# Editing an antibody Fv against an actinomycete carrier domain

The starting design was an antibody Fv set against a carrier domain-containing protein from Actinomycetes.

Target sequence: MTVPESQVADELMGFIRTEFLDGDPAGELTDETPLLAWGVLDSFKTARLLSFIEDELGSPIPPAELYAGNFRDIRSIAAMVHANGGRARAARQDTAQ

Starting design: VH: QVQLVQSGAEVKKPGSSVKVSCKASGGSILGLDISWVRQAPGQGLEWMGWILSIFGDTNYAQKFQGRVIITADESSNTAYMELNSLKSEDTAVYYCAKMTYTRGTTSIRSRTTILDIWGQGTMVTVSS VL: DIVLTQTPLSLPVSLGDQASISCRSSQSLSYRGGPGRLHWYLQKPGQSPKLLIYKASNRFSGVPDRFSGSGSGTDFTLKISRVEAEDLGVYFCSQSDLDLRFTFGAGTKLELK

In silico complex, binder last:
């Protein structure tokens, strides 16, 4: 069974806050924040995010879906990952120690 | 320690095309966002467009829309800018530059983009 | 597109002078409580542009502290407290908007009297 889109969004929110925003101390990140336009993502950080999505959420991103429109905000990314049948919750729980 | 090294000077006739290369070292081109900026002799800087290399997505200044093609090639670790239908007013030095997103420590809305690493420039002369 | 207007276009100086260059934006470059998204570059003769100041007032790595930037909203200023020979060249202000589109001012040529 696929992980709910909202739960995928929460996982992405946590990763982006921790890895790219030093925890987002102002609490400004939302699932509609323009990630590319506001420089939260760039090509380097997107490569890291792709690794997270594939390794931790279990959702390899097809090349056809790797374009800026799908990475505009967390809502867009979560919708893409959900449609591809992510494994985020199960994979994350299996790697916890 | 990323460096950008551009191809050599070119002389072109009106109506032809030019393709300028921008080879990255010290990092993969796919991890770089690249802008192209030109400067006509004795004039200021003019932004032409960018590529978000991981995606291949581009954005072009309206003045160049339809004439410019910006690409990035992982196998050669090189970005390219091709300008078609050349005119004498396209005579300029063409630069590639790495886009870097400045970090907002307290607000993500204060982030912006700078051009912190520039290629050496490529002179393109368009004359009959 | 956001238009950046620099004044003056030519600034003749003697070495040791203080120099001041203005950049005015057609739209505010300050987002709610944030620094202005305005940057300064120096292009020395025969060289590529180099970043000096980013986000209005932050000196880039290796930039001497005689360079300072200020301003917010639509009005920005670059100051050089004591001009040295290596400071001669053309100064450009620049911004990138929310669609990552760049614009530059026309440049201010800092040159000896």
């Amino acid at each position: 069974m696929t992980v709910p889109e909202s739960q995928v969004a929460d996982e992405l929110m946590g990763f982006i806050r921790t890895e790219f925003l030093d925890g987002d101390p102002a609490g400004e990140l939302t699932d509609e924040t323009p990630l590319l336009a506001w420089g939260v993502l760039d090509s380097f950080k997107t490569a890291r995010l792709l690794s997270f999505i594939e390794d931790e959420l279990g959702s390899p991103i097809p090349p056809a879906e790797l374009y800026a429109g799908n990475f505009r905000d967390i809502r867009s990314i979560a919708a893409m990952v959900h449609a591809n049948g992510g494994r985020a919750r199960a994979a994350r729980q299996d790697t916890a120690q | 320690q990323v460096q950008l090294v551009q191809s050599g000077a070119e002389v072109k006739k009106p109506g032809s095309s030019v393709k300028v290369s921008c080879k990255a070292s010290g990092g993969s081109i796919l991890g770089l966002d690249i802008s192209w900026v030109r400067q006509a002799p004795g004039q200021g800087l003019e932004w032409m467009g960018w590529i978000l290399s991981i995606f291949g997505d581009t954005n072009y200044a309206q003045k160049f829309q339809g004439r410019v093609i910006i690409t990035a090639d992982e196998s050669s670790n090189t970005a390219y800018m091709e300008l078609n239908s050349l005119k004498s007013e396209d005579t300029a030095v063409y630069y590639c530059a790495k886009m870097t997103y400045t970090r907002g420590t307290t607000s993500i809305r204060s982030r912006t983009t700078i051009l912190d690493i520039w290629g050496q420039g490529t002179m393109v002369t368009v004359s009959s | 597109d956001i238009v950046l207007t620099q004044t003056p276009l030519s600034l003749p100086v003697s070495l040791g002078d203080q120099a001041s260059i203005s950049c005015r934006s057609s739209q505010s470059l300050s987002y709610r409580g944030g620094p202005g998204r305005l940057h300064w570059y120096l292009q020395k003769p025969g060289q590529s542009p180099k970043l000096l100041i980013y986000k209005a007032s932050n000196r880039f790595s290796g930039v001497p502290d005689r360079f300072s930037g200020s301003g917010s909203g639509t009005d920005f200023t670059l100051k050089i407290s004591r001009v040295e020979a290596e400071d001669l060249g053309v100064y450009f202000c620049s911004q990138s908007d929310l669609d990552l589109r760049f614009t530059f001012g026309a440049g201010t040529k800092l040159e000896l009297k």

Numbering runs sequentially along each chain. Structures and outcomes alike were computed, so every verdict is a prediction untested by experiment.

VH made most of the interface. VH D33 and the backbones of VH S53 and I54 hydrogen-bonded to target S43, while VH F55 lay against target L36, T46, L66, Y67, A68 and F71. CDR-H3 reached across to target D22, E28 and W38, and VL L98 and L100 touched target W38 and A37, respectively.

Each mutant was compared with the template, the best design up to that point, beginning with this one.

## VH D33G and F55M

VH D33G with F55M was predicted to destabilize the complex. Glycine gave up the aspartate's hydrogen bonds to target S43, and the methionine covered less than the ring had, missing target T46 and A68. The pose shifted, and VH S53 and I54 also lost their bonds to target S43. Either edit could have been responsible.

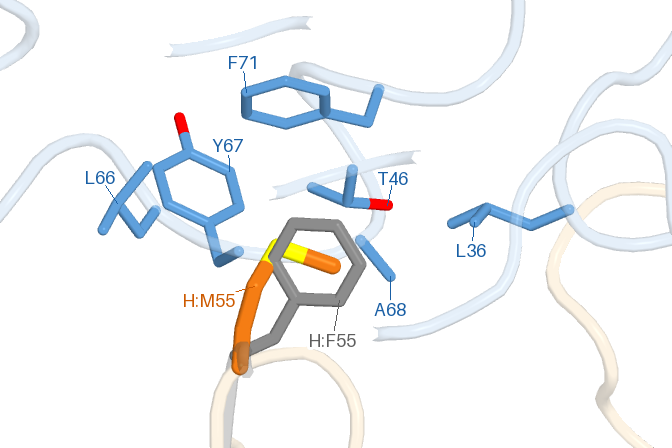
VH F55M is shown near target L36, L66, Y67 and F71, with the old side chain gray, the new one orange and target residues blue. Each close-up shows one of several predicted models, with close polar atoms joined by dashes; only those that persist from model to model count as bonds in the text.

## VH F55G

Predicted binding was far weaker with VH F55G. The phenylalanine had covered the largely hydrophobic patch around target L36, L66, Y67 and F71. Without it, no reliable pose emerged, which suggested that this patch needed a side chain to fill it.

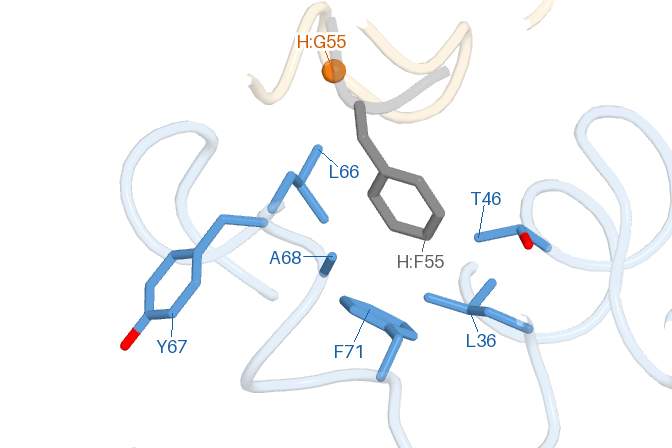
VH F55G is shown with target L36, T46, L66, Y67, A68 and F71.

## VH D33H and R109Y

The mutant carrying VH D33H and R109Y was a much poorer predicted binder. The tyrosine kept the arginine's contact with target W38, reached target E28 and hydrogen-bonded to target T33. The histidine, however, made no lasting contact, and the bonds from VH S53 and I54 to target S43 vanished again. Disruption around that serine was the likelier cause, though the edits were not separated.

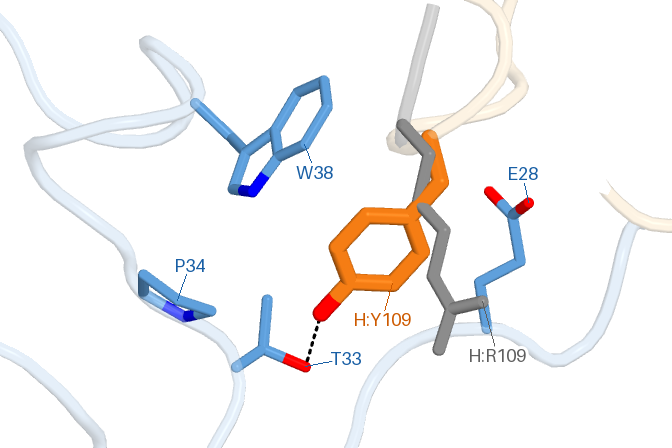
VH R109Y is shown with target E28, T33, P34 and W38.

## VH I54T

On its own, VH I54T was predicted to be highly damaging. Threonine kept the backbone bond to target S43 and added another hydrogen bond to it, but no longer packed against target T46. VH D57 also lost its bond to the target A68 backbone. An extra polar contact apparently could not replace isoleucine's nonpolar fit against this helix.

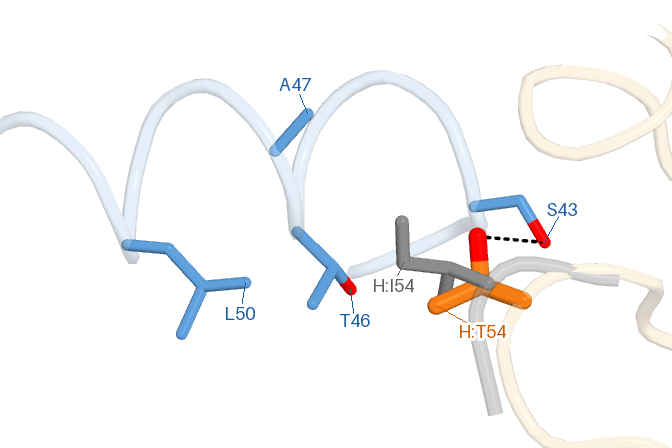
VH I54T is shown with target S43, T46, A47 and L50.

## VH F55V and S107H

With VH F55V and S107H, the modelled interaction got stronger. Valine gave up target L36 and T46 but still met target L66, Y67, A68 and F71, so an aromatic ring was not essential there. Histidine preserved the serine's hydrogen bond to target E28 and added packing against it. Elsewhere, VL R32 formed a salt bridge with the same glutamate, and VH L52 settled against target L36. Neither edit could be credited alone, and both entered the template.

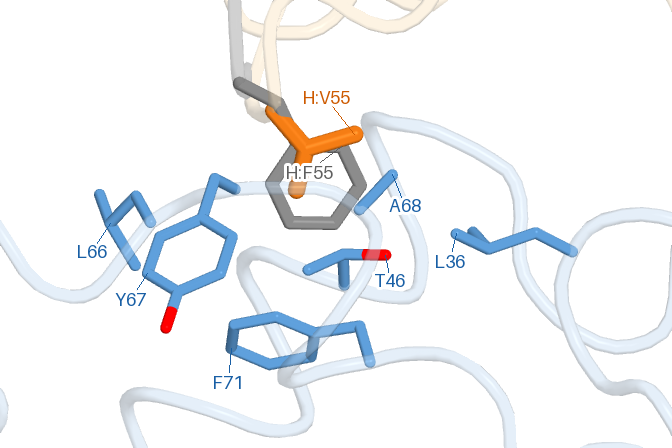
VH F55V is shown with target L36, T46, L66, Y67, A68 and F71.

## VH I54L and R109L

Combining VH I54L with R109L was predicted to destabilize the complex severely. Like the template's isoleucine, VH L54 touched target S43, T46 and A47, and VH L109 stayed on target W38. The salt bridge from VH R103 to target D22 was lost, but such similar contacts did little to explain so large a drop.

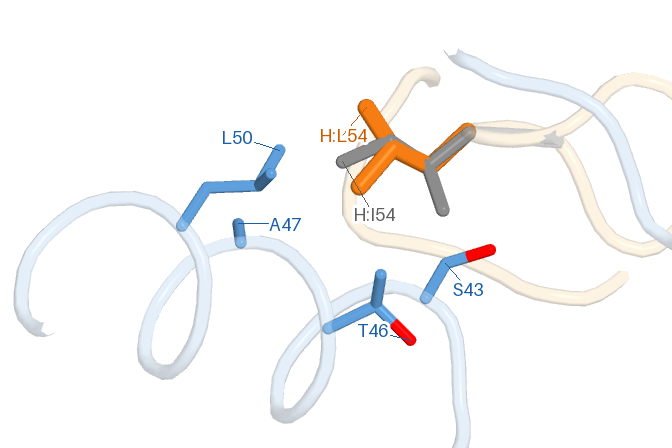
VH I54L is shown with target S43, T46, A47 and L50.

## VH G31L

VH G31L made a better predicted binder. The glycine in CDR-H1 had only grazed target S43 and F44, whereas leucine packed against the F44 ring. Covering this aromatic surface with a nonpolar side chain probably supplied the gain. VH V55 also reached target L36, while VH I108 slipped off target W38. The edit was carried forward.

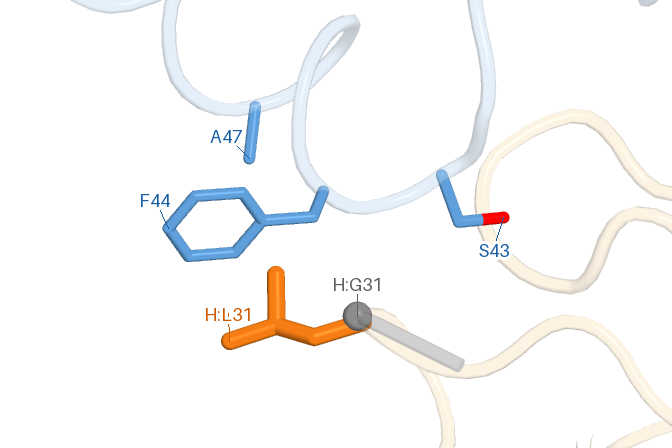
VH G31L is shown with target S43, F44 and A47.

## VH L32F and R109G

Predicted binding weakened when VH L32F was paired with R109G. Phenylalanine, like the leucine before it, hardly reached target S43. Glycine removed the arginine's packing on target W38, although VH I108 regained contact there, and VH V55 left target L36. Lost cover on the tryptophan may have contributed, but so might the bulkier ring in CDR-H1.

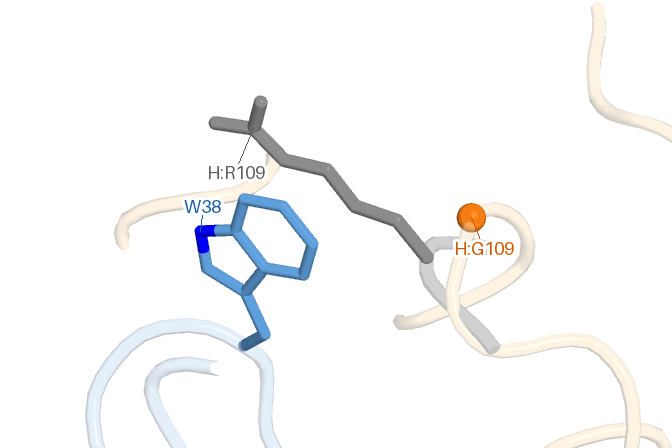
VH R109G is shown with target W38.

## VH Y101P and VL R32K

VH Y101P with VL R32K was predicted to be tolerated, with little change either way. Proline retained the tyrosine's contact with target D42 but not with target G39, and lysine did not maintain the salt bridge to target E28. Neither lost contact seemed essential in this setting. The template stayed as it was.

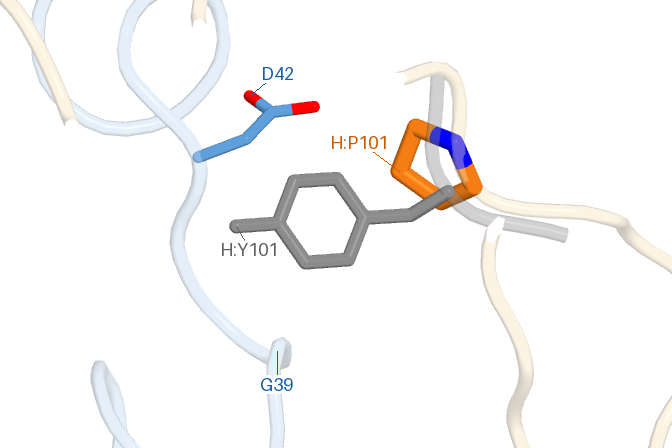
VH Y101P is shown with target G39 and D42.

## VH V55K and R103K

The modelled interaction got much weaker with VH V55K and R103K. VH K55 hydrogen-bonded to target T46 and touched target L36, Y67 and F71, but lost the valine's contacts with target L66 and A68. VH R103 had only brushed target F20, L21 and D22 in this template, and its replacement made no stable contact. Placing a charge in a hydrophobic patch was the more plausible cost.

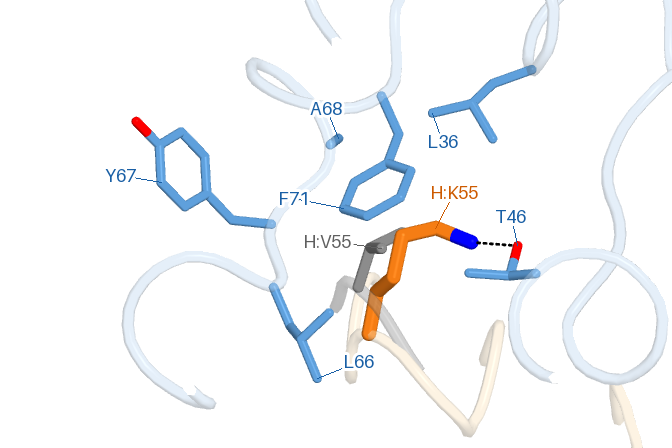
VH V55K is shown with target L36, T46, L66, Y67, A68 and F71.

## VH L52F and R111F

VH L52F together with R111F left predicted binding about the same. VH F52 rested on target L36, as leucine had. VH R111 had hydrogen-bonded to the target F20 backbone while lying near the positive charge of target K45; phenylalanine gave up both and lay against target W38. The gains and losses may have cancelled, and neither edit was kept.

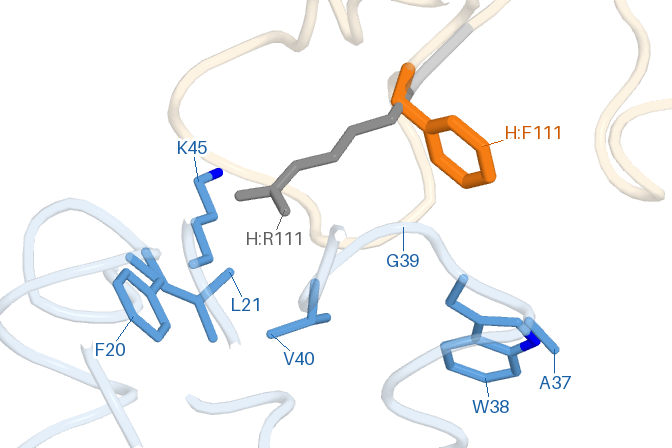
VH R111F is shown with target F20, L21, W38, G39, V40 and K45.

## VH I54W and I108V

A far poorer predicted binder resulted from VH I54W and I108V. Tryptophan kept the isoleucine's contacts and extended to target L50. Valine held on to target L21, E28 and L29 and added target T33, W38 and V40. These broader contacts did not explain the result. Position 54 of VH may have required a particular shape, since threonine, leucine and tryptophan all appeared in much weaker predicted binders, though only threonine was tested alone.

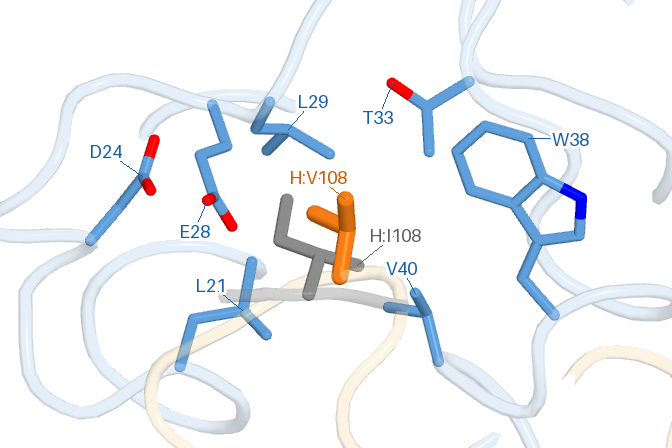
VH I108V is shown with target L21, D24, E28, L29, T33, W38 and V40.

## VH R111G

VH R111G was predicted to be neutral and was not carried forward. Glycine made no persistent contact, so the bond to the target F20 backbone disappeared along with the like charge near target K45. The arginine seemed to offer little net benefit, perhaps because repulsion offset its hydrogen bond.

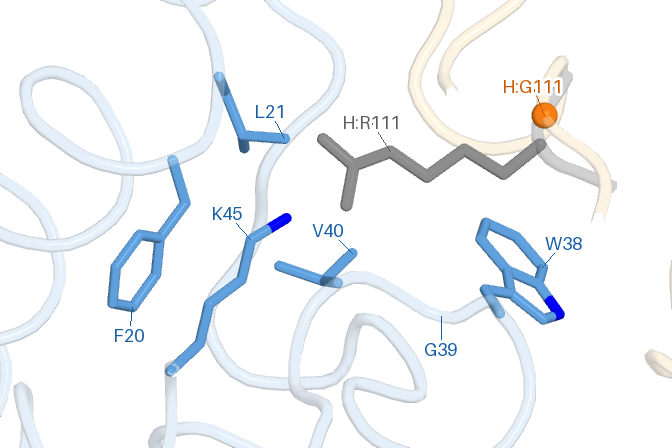
VH R111G is shown with target F20, L21, W38, G39, V40 and K45.

## VH L52K and R111F

Pairing VH L52K with R111F was predicted to stabilize the complex. Lysine kept the leucine's packing on target L36 and added hydrogen bonds to the backbones of target L36 and L41, whose carbonyl oxygens would suit its charged tip. Phenylalanine replaced the arginine near target K45 and this time packed against target L21, G39 and V40. Because R111F had brought no gain alongside L52F, the lysine looked important, possibly in cooperation with the ring. Both edits joined the template.

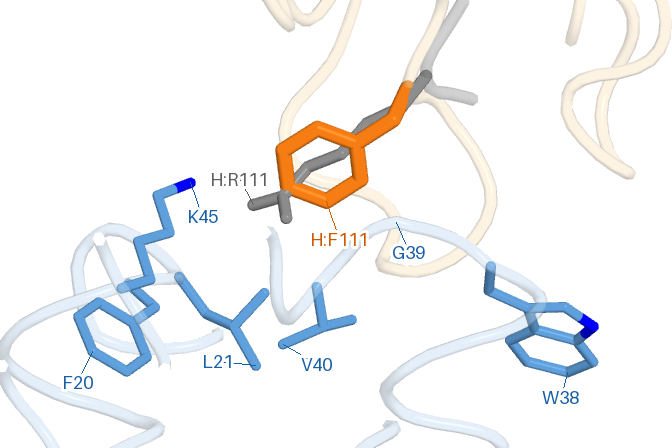
VH R111F is shown with target F20, L21, W38, G39, V40 and K45.

## VH K52L and VL L100R

The reversion VH K52L, combined with VL L100R, weakened predicted binding. VH L52 still touched target L36 but could not make the lysine's hydrogen bonds. VL R100, replacing a leucine that had skimmed the target, took over the bonds to the backbones of target L36 and L41. Meanwhile, VH V55 lost a backbone bond to target A68, and VH D57 left target L36. Reaching the same backbone from VL was apparently not equivalent.

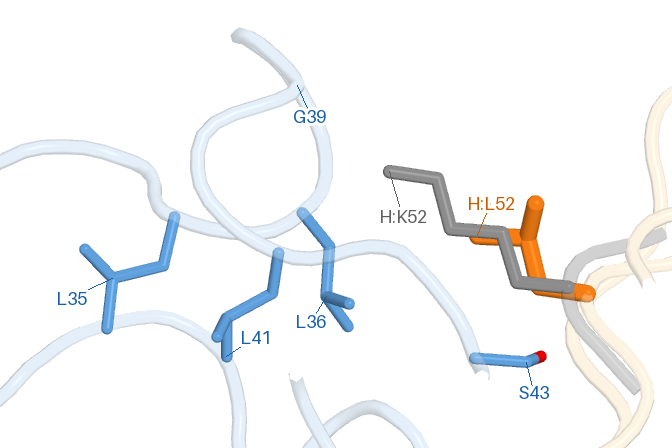
VH K52L is shown with target L35, L36, G39, L41 and S43.

## VH S53H and T106S

VH S53H plus T106S was predicted to be damaging. Histidine retained the backbone bond to target S43 and gained nothing from its bulk. Serine, lacking threonine's methyl group, largely lost contact with target P25, and VH I108 left target D24. Looser packing on this target loop may have mattered, although the histidine could not be ruled out.

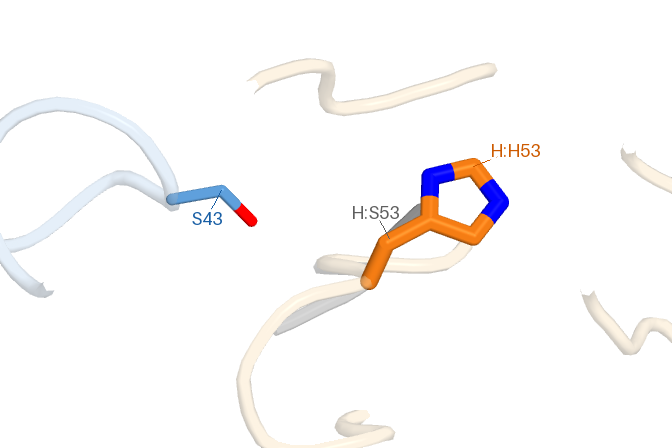
VH S53H is shown with target S43.

## VH I108R and F111H

With VH I108R and F111H, predicted binding was much weaker. The isoleucine had packed against target L21, D24, E28, L29 and W38 and made a backbone bond to E28; arginine kept only W38. Histidine traded the phenylalanine's contacts with target L21, G39 and V40 for packing and a hydrogen bond at target W38. CDR-H2 also loosened around target L36 and A68. Putting polar side chains on a largely hydrophobic surface probably accounted for the loss.

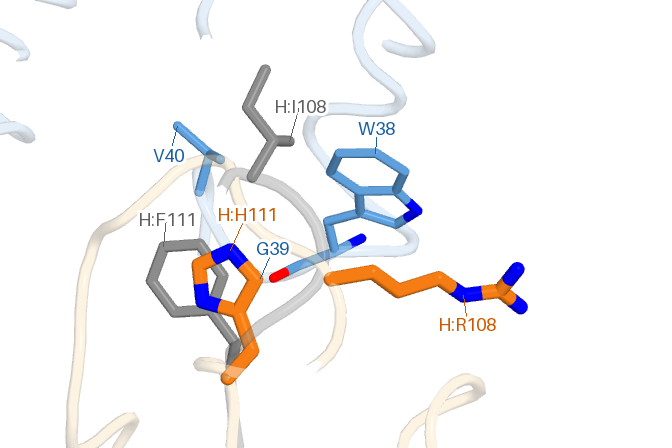
VH I108R and F111H are shown with target W38, G39 and V40, with the old binder laid onto the new pose.

## The resulting design

The best design carried VH G31L, L52K, F55V, S107H and R111F, with VL unchanged. It was a far better predicted binder than the start, and its interface was modelled with confidence.

Final design: VH: QVQLVQSGAEVKKPGSSVKVSCKASGGSILLLDISWVRQAPGQGLEWMGWIKSIVGDTNYAQKFQGRVIITADESSNTAYMELNSLKSEDTAVYYCAKMTYTRGTTHIRSFTTILDIWGQGTMVTVSS VL: DIVLTQTPLSLPVSLGDQASISCRSSQSLSYRGGPGRLHWYLQKPGQSPKLLIYKASNRFSGVPDRFSGSGSGTDFTLKISRVEAEDLGVYFCSQSDLDLRFTFGAGTKLELK

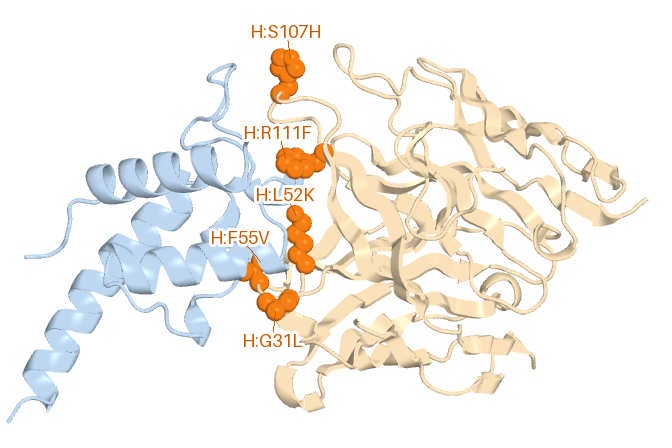
The whole final complex is shown with the target pale blue, the binder pale orange and the side chains that differ from the start as orange spheres.

## What this target wants from a binder

Around target S43, the predictions favored aspartate at VH 33, backbone bonds from VH 53 and 54, and isoleucine at VH 54 against target T46 and A47. Nonpolar side chains suited the neighboring surfaces: leucine at VH 31 for target F44, and valine at VH 55 for target L36, L66, Y67, A68 and F71. Lysine at VH 52 supplied hydrogen bonds to the backbones of target L36 and L41.

In CDR-H3, the favored design had histidine at VH 107 on target E28, isoleucine at VH 108 on target L21 and L29, arginine at VH 109 on target W38, and phenylalanine at VH 111 on target L21 and V40. VH 101 and 111 and VL 32 tolerated change in the templates tested.

The predictions argued against emptying VH 55, putting a charge at VH 55 or 108, and replacing VH D33, I54 or R109, although most of that evidence came from paired edits. Extra contacts alone did not ensure stronger predicted binding.